# Side-chain swaps in a minibinder against a Sphingomonas DUF4440 protein

The target is a DUF4440 domain-containing protein from Sphingomonas.

Target sequence: MRSWYIVVGLALLAGPASAQGSSDPAVLKLVQSFNDARNRFDAKALDGLLAADYIEVSPRGEIDRRPEVLTFYAPEKASQVPPMSFQTQDVRRHGDSAIVIGSVDYTLPSPNGGTVTRSVRVTYVEQRVDREWKMVSVQYTGIQPPKPAS

Starting binder: NKKKARRKFRRFLKREGVKYLEEAEEIFDDFWEEIENDEDADFDEELLMKFFKSLLVLIKMIFRLR

Computed backbone of the complex, before any changes:
């Protein structure tokens, strides 16, 4: 394939190949801002990040739209969210549309005194509107254990 | 042990006003498989409660249990 997709191998990368994930800093910044606003229960920040027709789908298949999401993340409903980290796995951009695939890891205290970490796969769908990227949809999918073939 | 912790989780859910107990318990079961694989069940009550509280946050925030 001749990937026309960002090549970049331009790699004069001094460093690593942080190549091109960074080729879309605005797209990835929206993911960061979105995750941060949810973790802080900052509904006002979320209101500025979400598209007008935002839809969210949970691992159970529940659908929430803008009003449900903004109501849930009202500051007076804030909870202590377990520590979270995000890892980007793919970024795809086609003009004013983008999809980010990543994983979110949450770390909970274990009843045994250590910690337990659980991951979900997250798909973020973004649209650029008036030169700003807005979150159009987010879907959470369970991650199955690493394979066995059977 | 697991059955004891699960029963305590159900009581905790009731105190917190959660209505869909069976669905929450299914999520608990999935997380419990990641924590331990044997019976060393007599957990410190404070650590167990911290786990319950953190799990409930995820149940509401990510799993959107209504």
């Amino acid at each position: 394939m001749r990937s026309w997709y960002i090549v970049v191998g331009l790699a004069l990368l001094a460093g690593p190949a942080s190549a091109q994930g960074s080729s879309d800093p605005a797209v990835l910044k929206l993911v960061q801002s979105f995750n941060d606003a949810r973790n802080r229960f900052d509904a006002k920040a979320l209101d500025g990040l979400l598209a007008a027709d935002y839809i969210e789908v949970s691992p159970r298949g529940e659908i929430d739209r803008r009003p449900e999401v903004l109501t849930f993340y009202a500051p007076e409903k804030a909870s202590q969210v377990p520590p979270m980290s995000f890892q980007t796995q793919d970024v795809r951009r086609h003009g004013d549309s983008a999809i980010v695939i990543g994983s979110v890891d949450y770390t909970l205290p274990s009843p045994n005194g250590g910690t337990v970490t659980r991951s979900v796969r997250v798909t973020y769908v973004e649209q650029r509107v008036d030169r700003e990227w807005k979150m159009v949809s987010v879907q959470y999918t369970g991650i199955q254990p690493p394979k066995p073939a059977s | 042990n697991k059955k004891k912790a699960r029963r305590k989780f159900r009581r905790f859910l009731k105190r917190e006003g959660v209505k869909y107990l069976e669905e929450a318990e299914e999520i608990f079961d999935d997380f419990w498989e990641e924590i331990e694989n044997d019976e060393d069940a007599d957990f410190d009550e404070e650590l167990l409660m911290k786990f319950f509280k953190s799990l409930l946050v995820l149940i509401k925030m990510i799993f959107r249990l209504r």

All structures and binding effects described here are computed, not measured.

## Step 1: Glu23→Asp

The interaction made by the Glu23→Asp variant is predicted to keep the strength of the running best, so the starting design stays. In the binder's second helix, Glu23 only grazes the target's Arg60, whereas the shorter aspartate forms a salt bridge with it. The pairing may earn little because water competes for both charges.

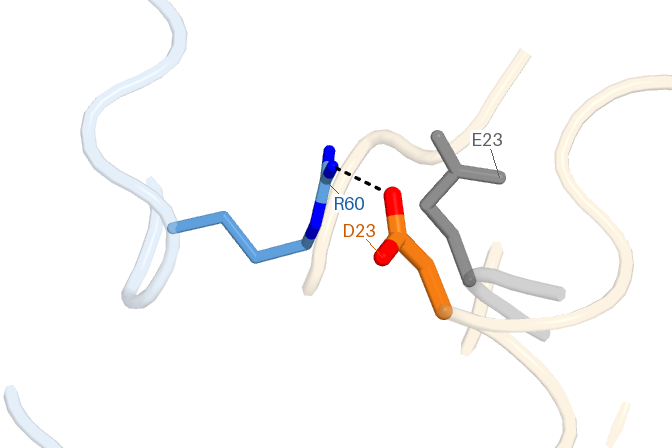
Glu23→Asp beside the target's Arg60, with the old side chain gray, the new one orange and target residues blue. The close-ups each come from a single predicted structure, whose polar contacts are dashed; the description keeps to bonds found in a majority of the models.

## Step 2: Leu65→Ile

If Leu65→Ile were made, binding would probably be improved, and this variant becomes the running best. Both side chains lie against the target's Arg60 from the binder's C-terminal tail, while binder Met61 gains a contact with target Tyr106. Isoleucine branches closer to the backbone and may steady the tail, though that is an inference.

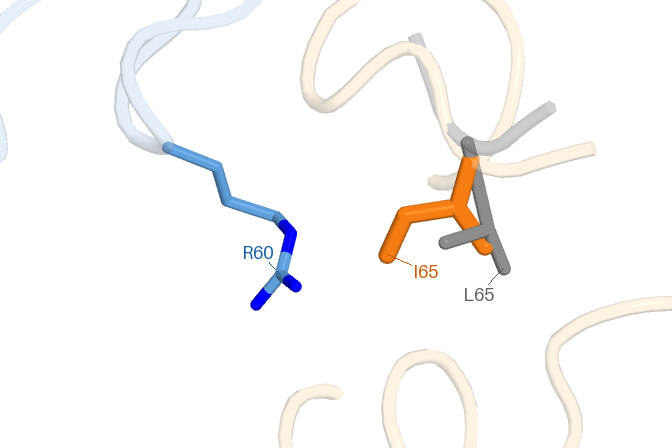
Leu65→Ile next to the target's Arg60.

## Step 3: Leu58→Val

The Leu58→Val variant's predicted affinity matches that of the running best, so leucine stays. From the third helix, Leu58 reaches the target's Pro82, Tyr106 and Leu108; the shorter valine keeps only Tyr106. Other contacts come and go, with binder Phe31 picking up target Tyr106 and Val116, which may offset the loss.

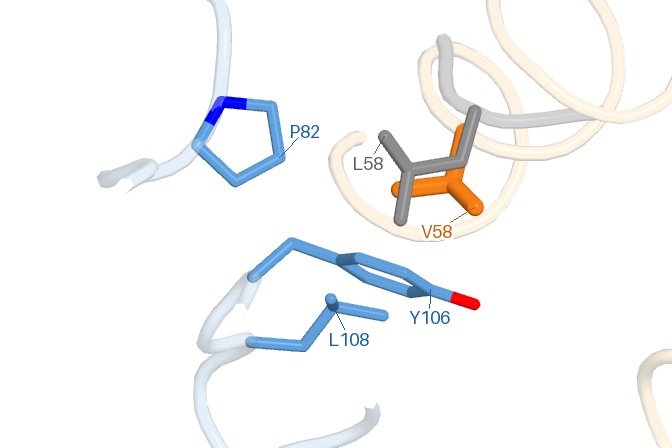
Leu58→Val among the target's Pro82, Tyr106 and Leu108.

## Step 4: Phe43→Ile

Consider Phe43→Ile. Computed affinity is neither raised nor lowered, and the swap is dropped. Either residue rests on the target's Pro111 from the loop before the third helix, suggesting that an aromatic ring is unnecessary. Binder Asp30 loses its backbone hydrogen bond to target Arg118 at no apparent cost.

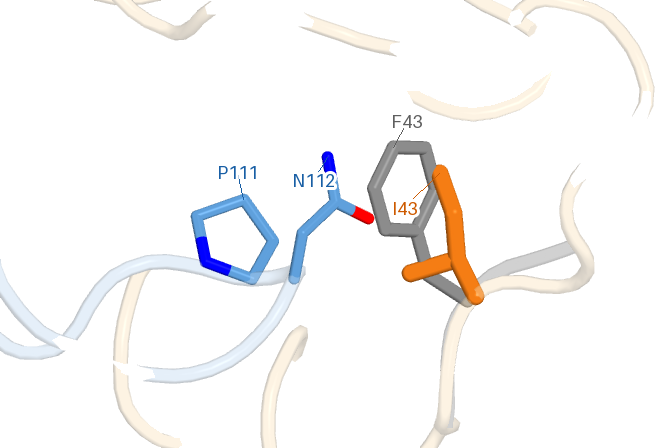
Phe43→Ile near the target's Pro111 and Asn112.

## Step 5: Phe31→Thr

The modelled interaction of the Phe31→Thr variant gains strength over the running best, and it joins Ile65 in the design. In the second helix, Phe31 touches the target's Leu108 and Arg118 and hydrogen-bonds to the latter through the backbone. Threonine trades Leu108 for Val116 and makes its own hydrogen bond to Arg118.

A small side chain with a methyl and a hydroxyl plausibly suits this mixed hydrophobic and charged surface. The gain comes even though binder Asp30 loses its bond to Arg118 and binder Phe51 leaves Leu108.

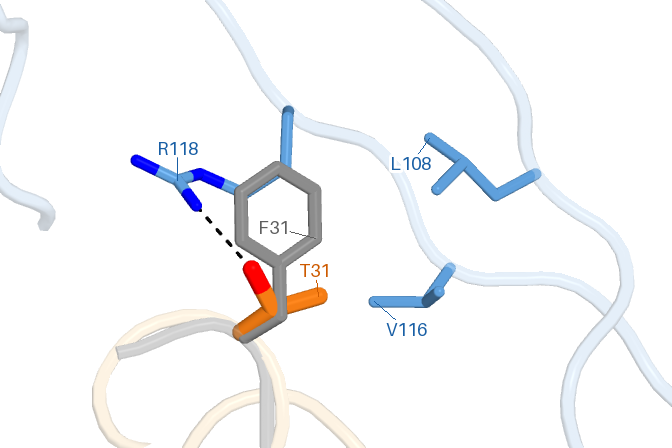
Phe31→Thr with the target's Leu108, Val116 and Arg118.

## Step 6: Phe63→Trp

With Phe63→Trp, binding would probably be untouched, so phenylalanine stays. At the end of the third helix, Phe63 sits on the target's Pro59. Tryptophan keeps that contact and extends to Arg60, Arg118 and Val120, but the wider coverage brings no predicted benefit.

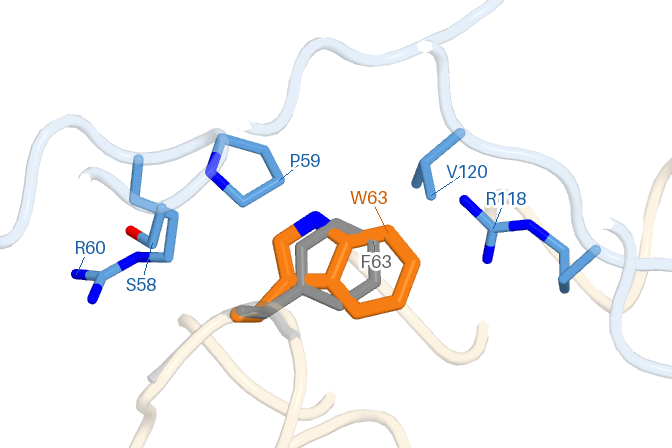
Phe63→Trp with the target's Pro59, Arg60, Arg118 and Val120.

## Step 7: Leu47→Arg

Seemingly, the Leu47→Arg variant has the same predicted affinity as the running best, which stands. Leu47, in the third helix, touches the target's Pro111, and arginine does likewise while also reaching Gly113. Its long aliphatic stem can presumably stand in for leucine.

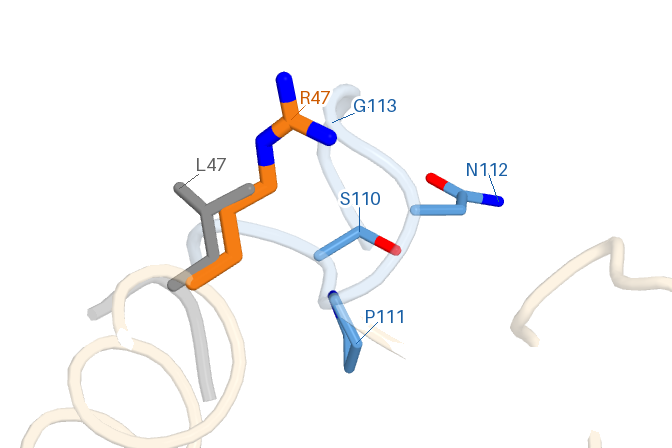
Leu47→Arg beside the target's Pro111 and Gly113.

## Step 8: Lys50→Ala

Consider Lys50→Ala. Predicted affinity holds level, and lysine is retained. Both residues meet the target's Pro109 from the third helix, so the useful contact probably lies near the binder's backbone, with little owed to the charged tip.

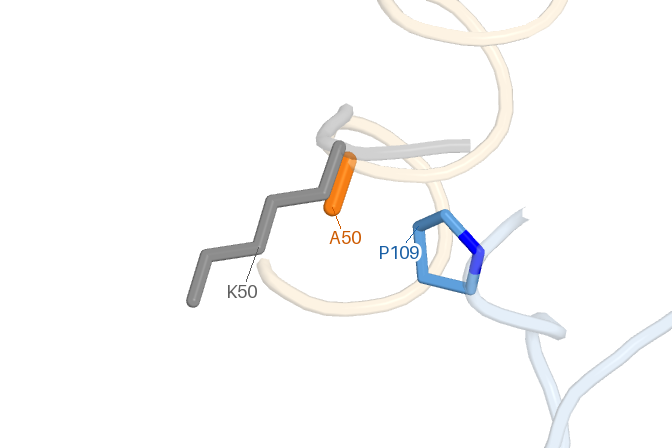
Lys50→Ala against the target's Pro109.

## Step 9: Leu58→Val

With Thr31 now present, the Leu58→Val variant is predicted to keep the strength of the running best and is again set aside. This time valine holds the target's Pro82 and Tyr106 and gives up Leu108, which binder Phe51 regains. Binder Thr31 loses its packing with target Val116 and Arg118. The interface appears able to resettle around a smaller hydrophobic residue.

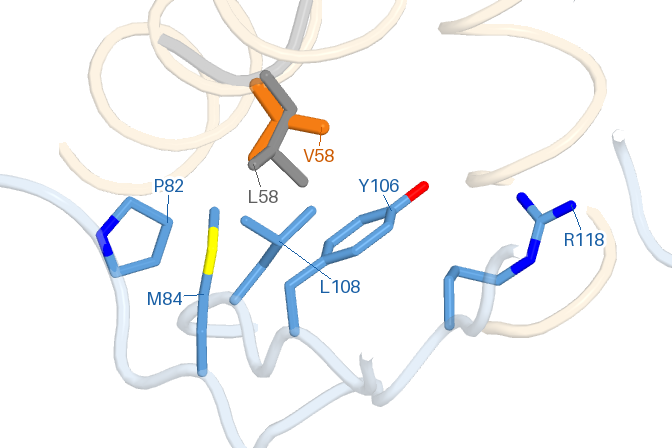
Leu58→Val with the target's Pro82, Tyr106, Leu108 and Arg118.

## Step 10: Tyr20→Asp

If Tyr20→Asp were made, binding would probably be unaffected, and the running best is unchanged. Neither residue makes a lasting contact with the target from this binder loop, which likely explains why so different a side chain is tolerated.

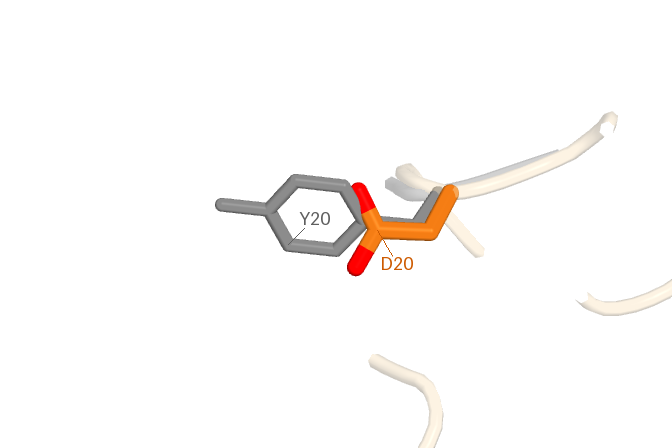
Tyr20→Asp, with no target residue close enough to be drawn.

## Step 11: Ser54→Trp

The Ser54→Trp variant's predicted affinity is lower than that of the running best, so serine stays. Ser54, in the third helix, fits against the target's Leu108 and Pro109. Tryptophan keeps these and adds Gln80, Pro82 and Pro83. Further along, binder Arg64 gains a salt bridge with target Glu56 but comes near the like-charged target Arg38. The bulky ring may change how the helix sits, at a cost the added contacts cannot repay.

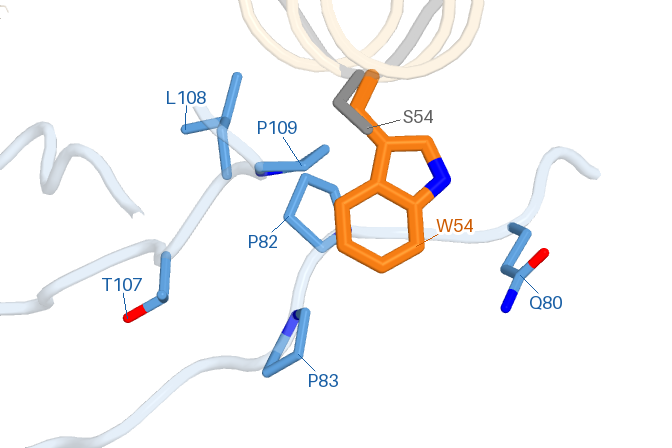
Ser54→Trp among the target's Gln80, Pro82, Pro83, Leu108 and Pro109.

## Step 12: Glu36→Ile

Consider Glu36→Ile. Expected affinity neither rises nor falls, and glutamate remains. This loop position hydrogen-bonds to the target's Asn112 through the binder's backbone, which isoleucine can do equally well.

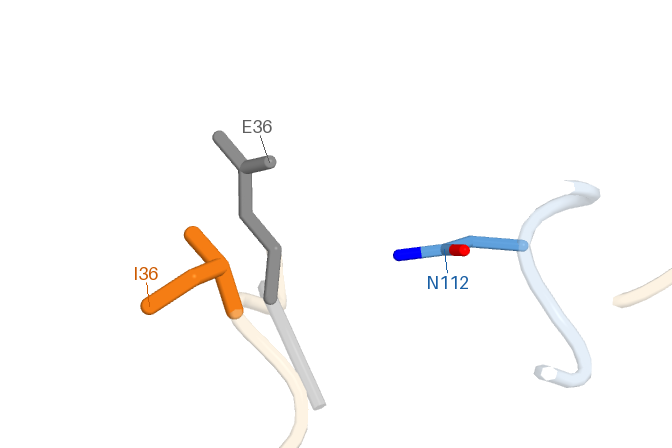
Glu36→Ile next to the target's Asn112.

## Step 13: Met61→Tyr

The computed interaction of the Met61→Tyr variant loses strength against the running best, so methionine stays. From the third helix, Met61 nestles among the target's Phe72, Tyr73, Val81 and Tyr106, with a backbone hydrogen bond to Arg38. Tyrosine retains only Tyr73 of these, adding a backbone hydrogen bond to it, a contact with Phe41 and a hydrogen bond to the backbone of Lys77.

Its neighbours shift too: binder Lys60 leaves target Phe72, binder Ile62 leaves target Pro59 and Tyr140, and binder Arg64 again approaches target Arg38 and Glu56. Flexible methionine probably fits this pocket in a way the rigid ring cannot.

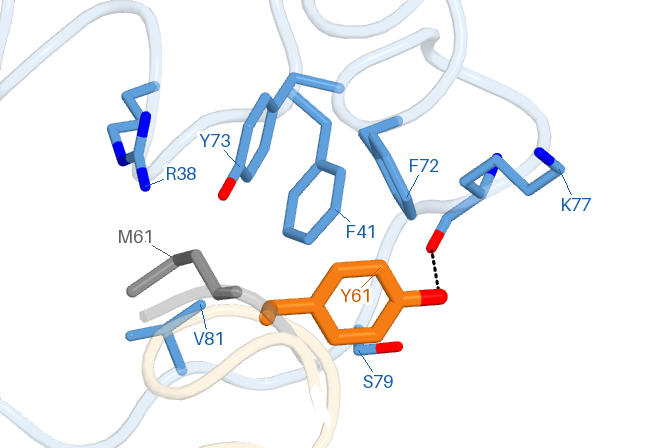
Met61→Tyr with the target's Arg38, Phe41, Phe72, Tyr73, Lys77 and Val81.

## Step 14: Asn37→Ile

With Asn37→Ile, binding would probably be left as it is, and the swap is not kept. Asn37 lies in a binder loop without a persistent target contact, and isoleucine merely brushes the target's Asn112, presumably burying too little surface to matter.

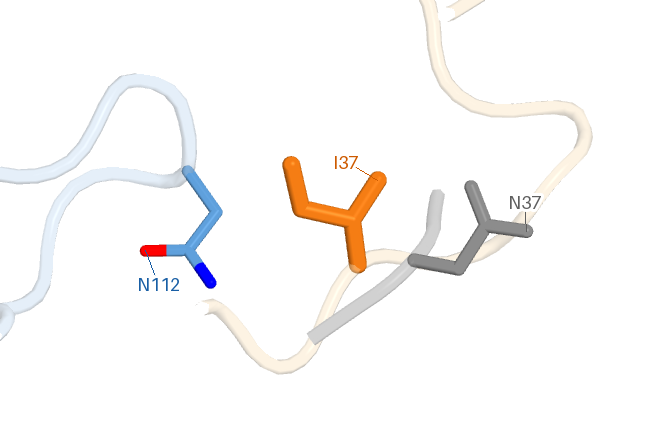
Asn37→Ile near the target's Asn112.

## Step 15: Arg64→Lys

The Arg64→Lys variant's modelled affinity is the same as that of the running best, so arginine stays. In the binder's tail, Arg64 touches the target's Ser58, Glu62 and Phe72 and forms a salt bridge with Asp64. Lysine gives up Phe72 but pairs with both Glu56 and Asp64. Either positive side chain seems to suit this acidic patch.

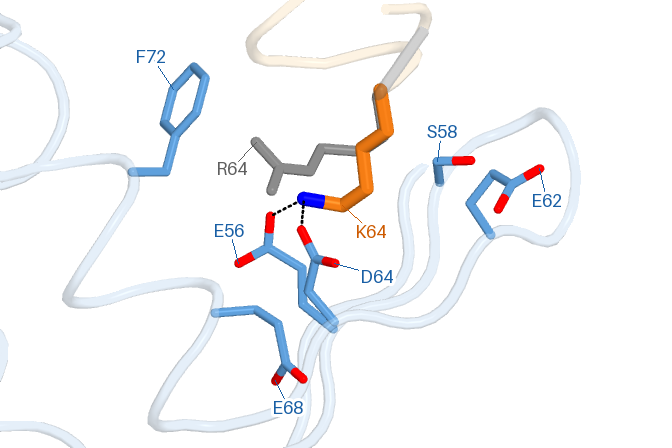
Arg64→Lys with the target's Glu56, Ser58, Glu62, Asp64 and Phe72.

## Step 16: Glu34→Lys

Consider Glu34→Lys. Predicted affinity is unchanged, as is the running best. Glu34, in the second helix, only skims the target's Val116 and Pro145. Lysine lies against target Arg118, which binder Leu58 now also reaches. The extra packing may balance the repulsion between the like charges.

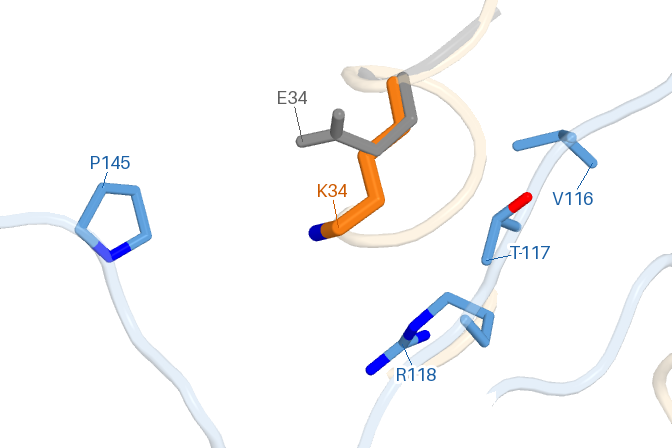
Glu34→Lys near the target's Val116, Arg118 and Pro145.

## Step 17: Phe63→Leu

The Phe63→Leu variant is predicted to bind more weakly than the running best and is dropped. Leucine still touches the target's Pro59, though binder Glu23 loses its packing with target Arg60. The contacts explain this poorly, but since tryptophan is tolerated here, a broad aromatic face may suit the proline better.

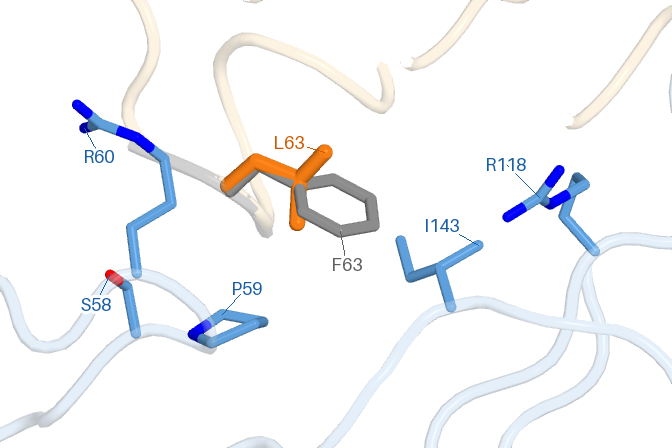
Phe63→Leu with the target's Pro59 and Arg60.

## What this target wants from a binder

The best design overall carries Leu65→Ile and Phe31→Thr. It is predicted to bind far better than the starting design, with a confidently modelled interface.

Final binder: NKKKARRKFRRFLKREGVKYLEEAEEIFDDTWEEIENDEDADFDEELLMKFFKSLLVLIKMIFRIR

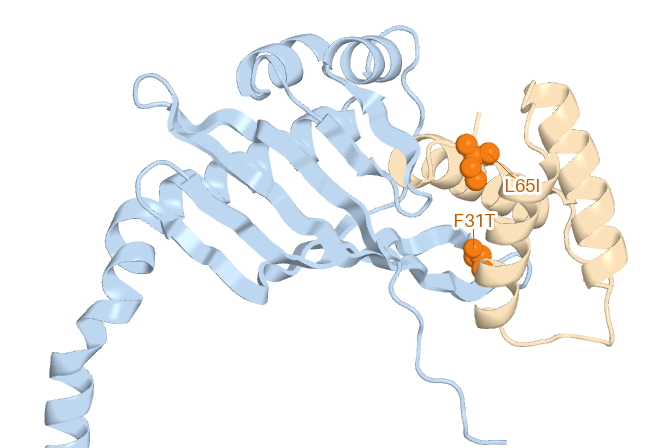
The final complex, with the target pale blue, the binder pale orange and the side chains that differ from the start as orange spheres.

The predictions favor a largely hydrophobic third helix as the core of the interface. Binder Met61 suits the pocket formed by target Phe72, Tyr73, Val81 and Tyr106, and position 63 appears to need an aromatic ring against target Pro59. Position 58 accepts leucine or valine, and position 54 does better with small serine than with tryptophan. Binder Val57 and Ile62 flank these contacts, while Trp32, Ile35, Leu48 and Phe51 gather around target Pro111, though none of these is tested by a swap.

Around that core, the predictions favor small, polar threonine at binder position 31, facing target Val116 and Arg118, and isoleucine at 65, against target Arg60. Either arginine or lysine serves at 64, opposite the acidic patch. Positions 20, 23, 34, 36, 37, 43, 47 and 50 tolerate the swaps tried without predicted gain.

The changes to avoid, by these predictions, are bulky rings at 54 or 61 and leucine in place of the ring at 63. An added contact or salt bridge is not, by itself, a reason to expect tighter binding.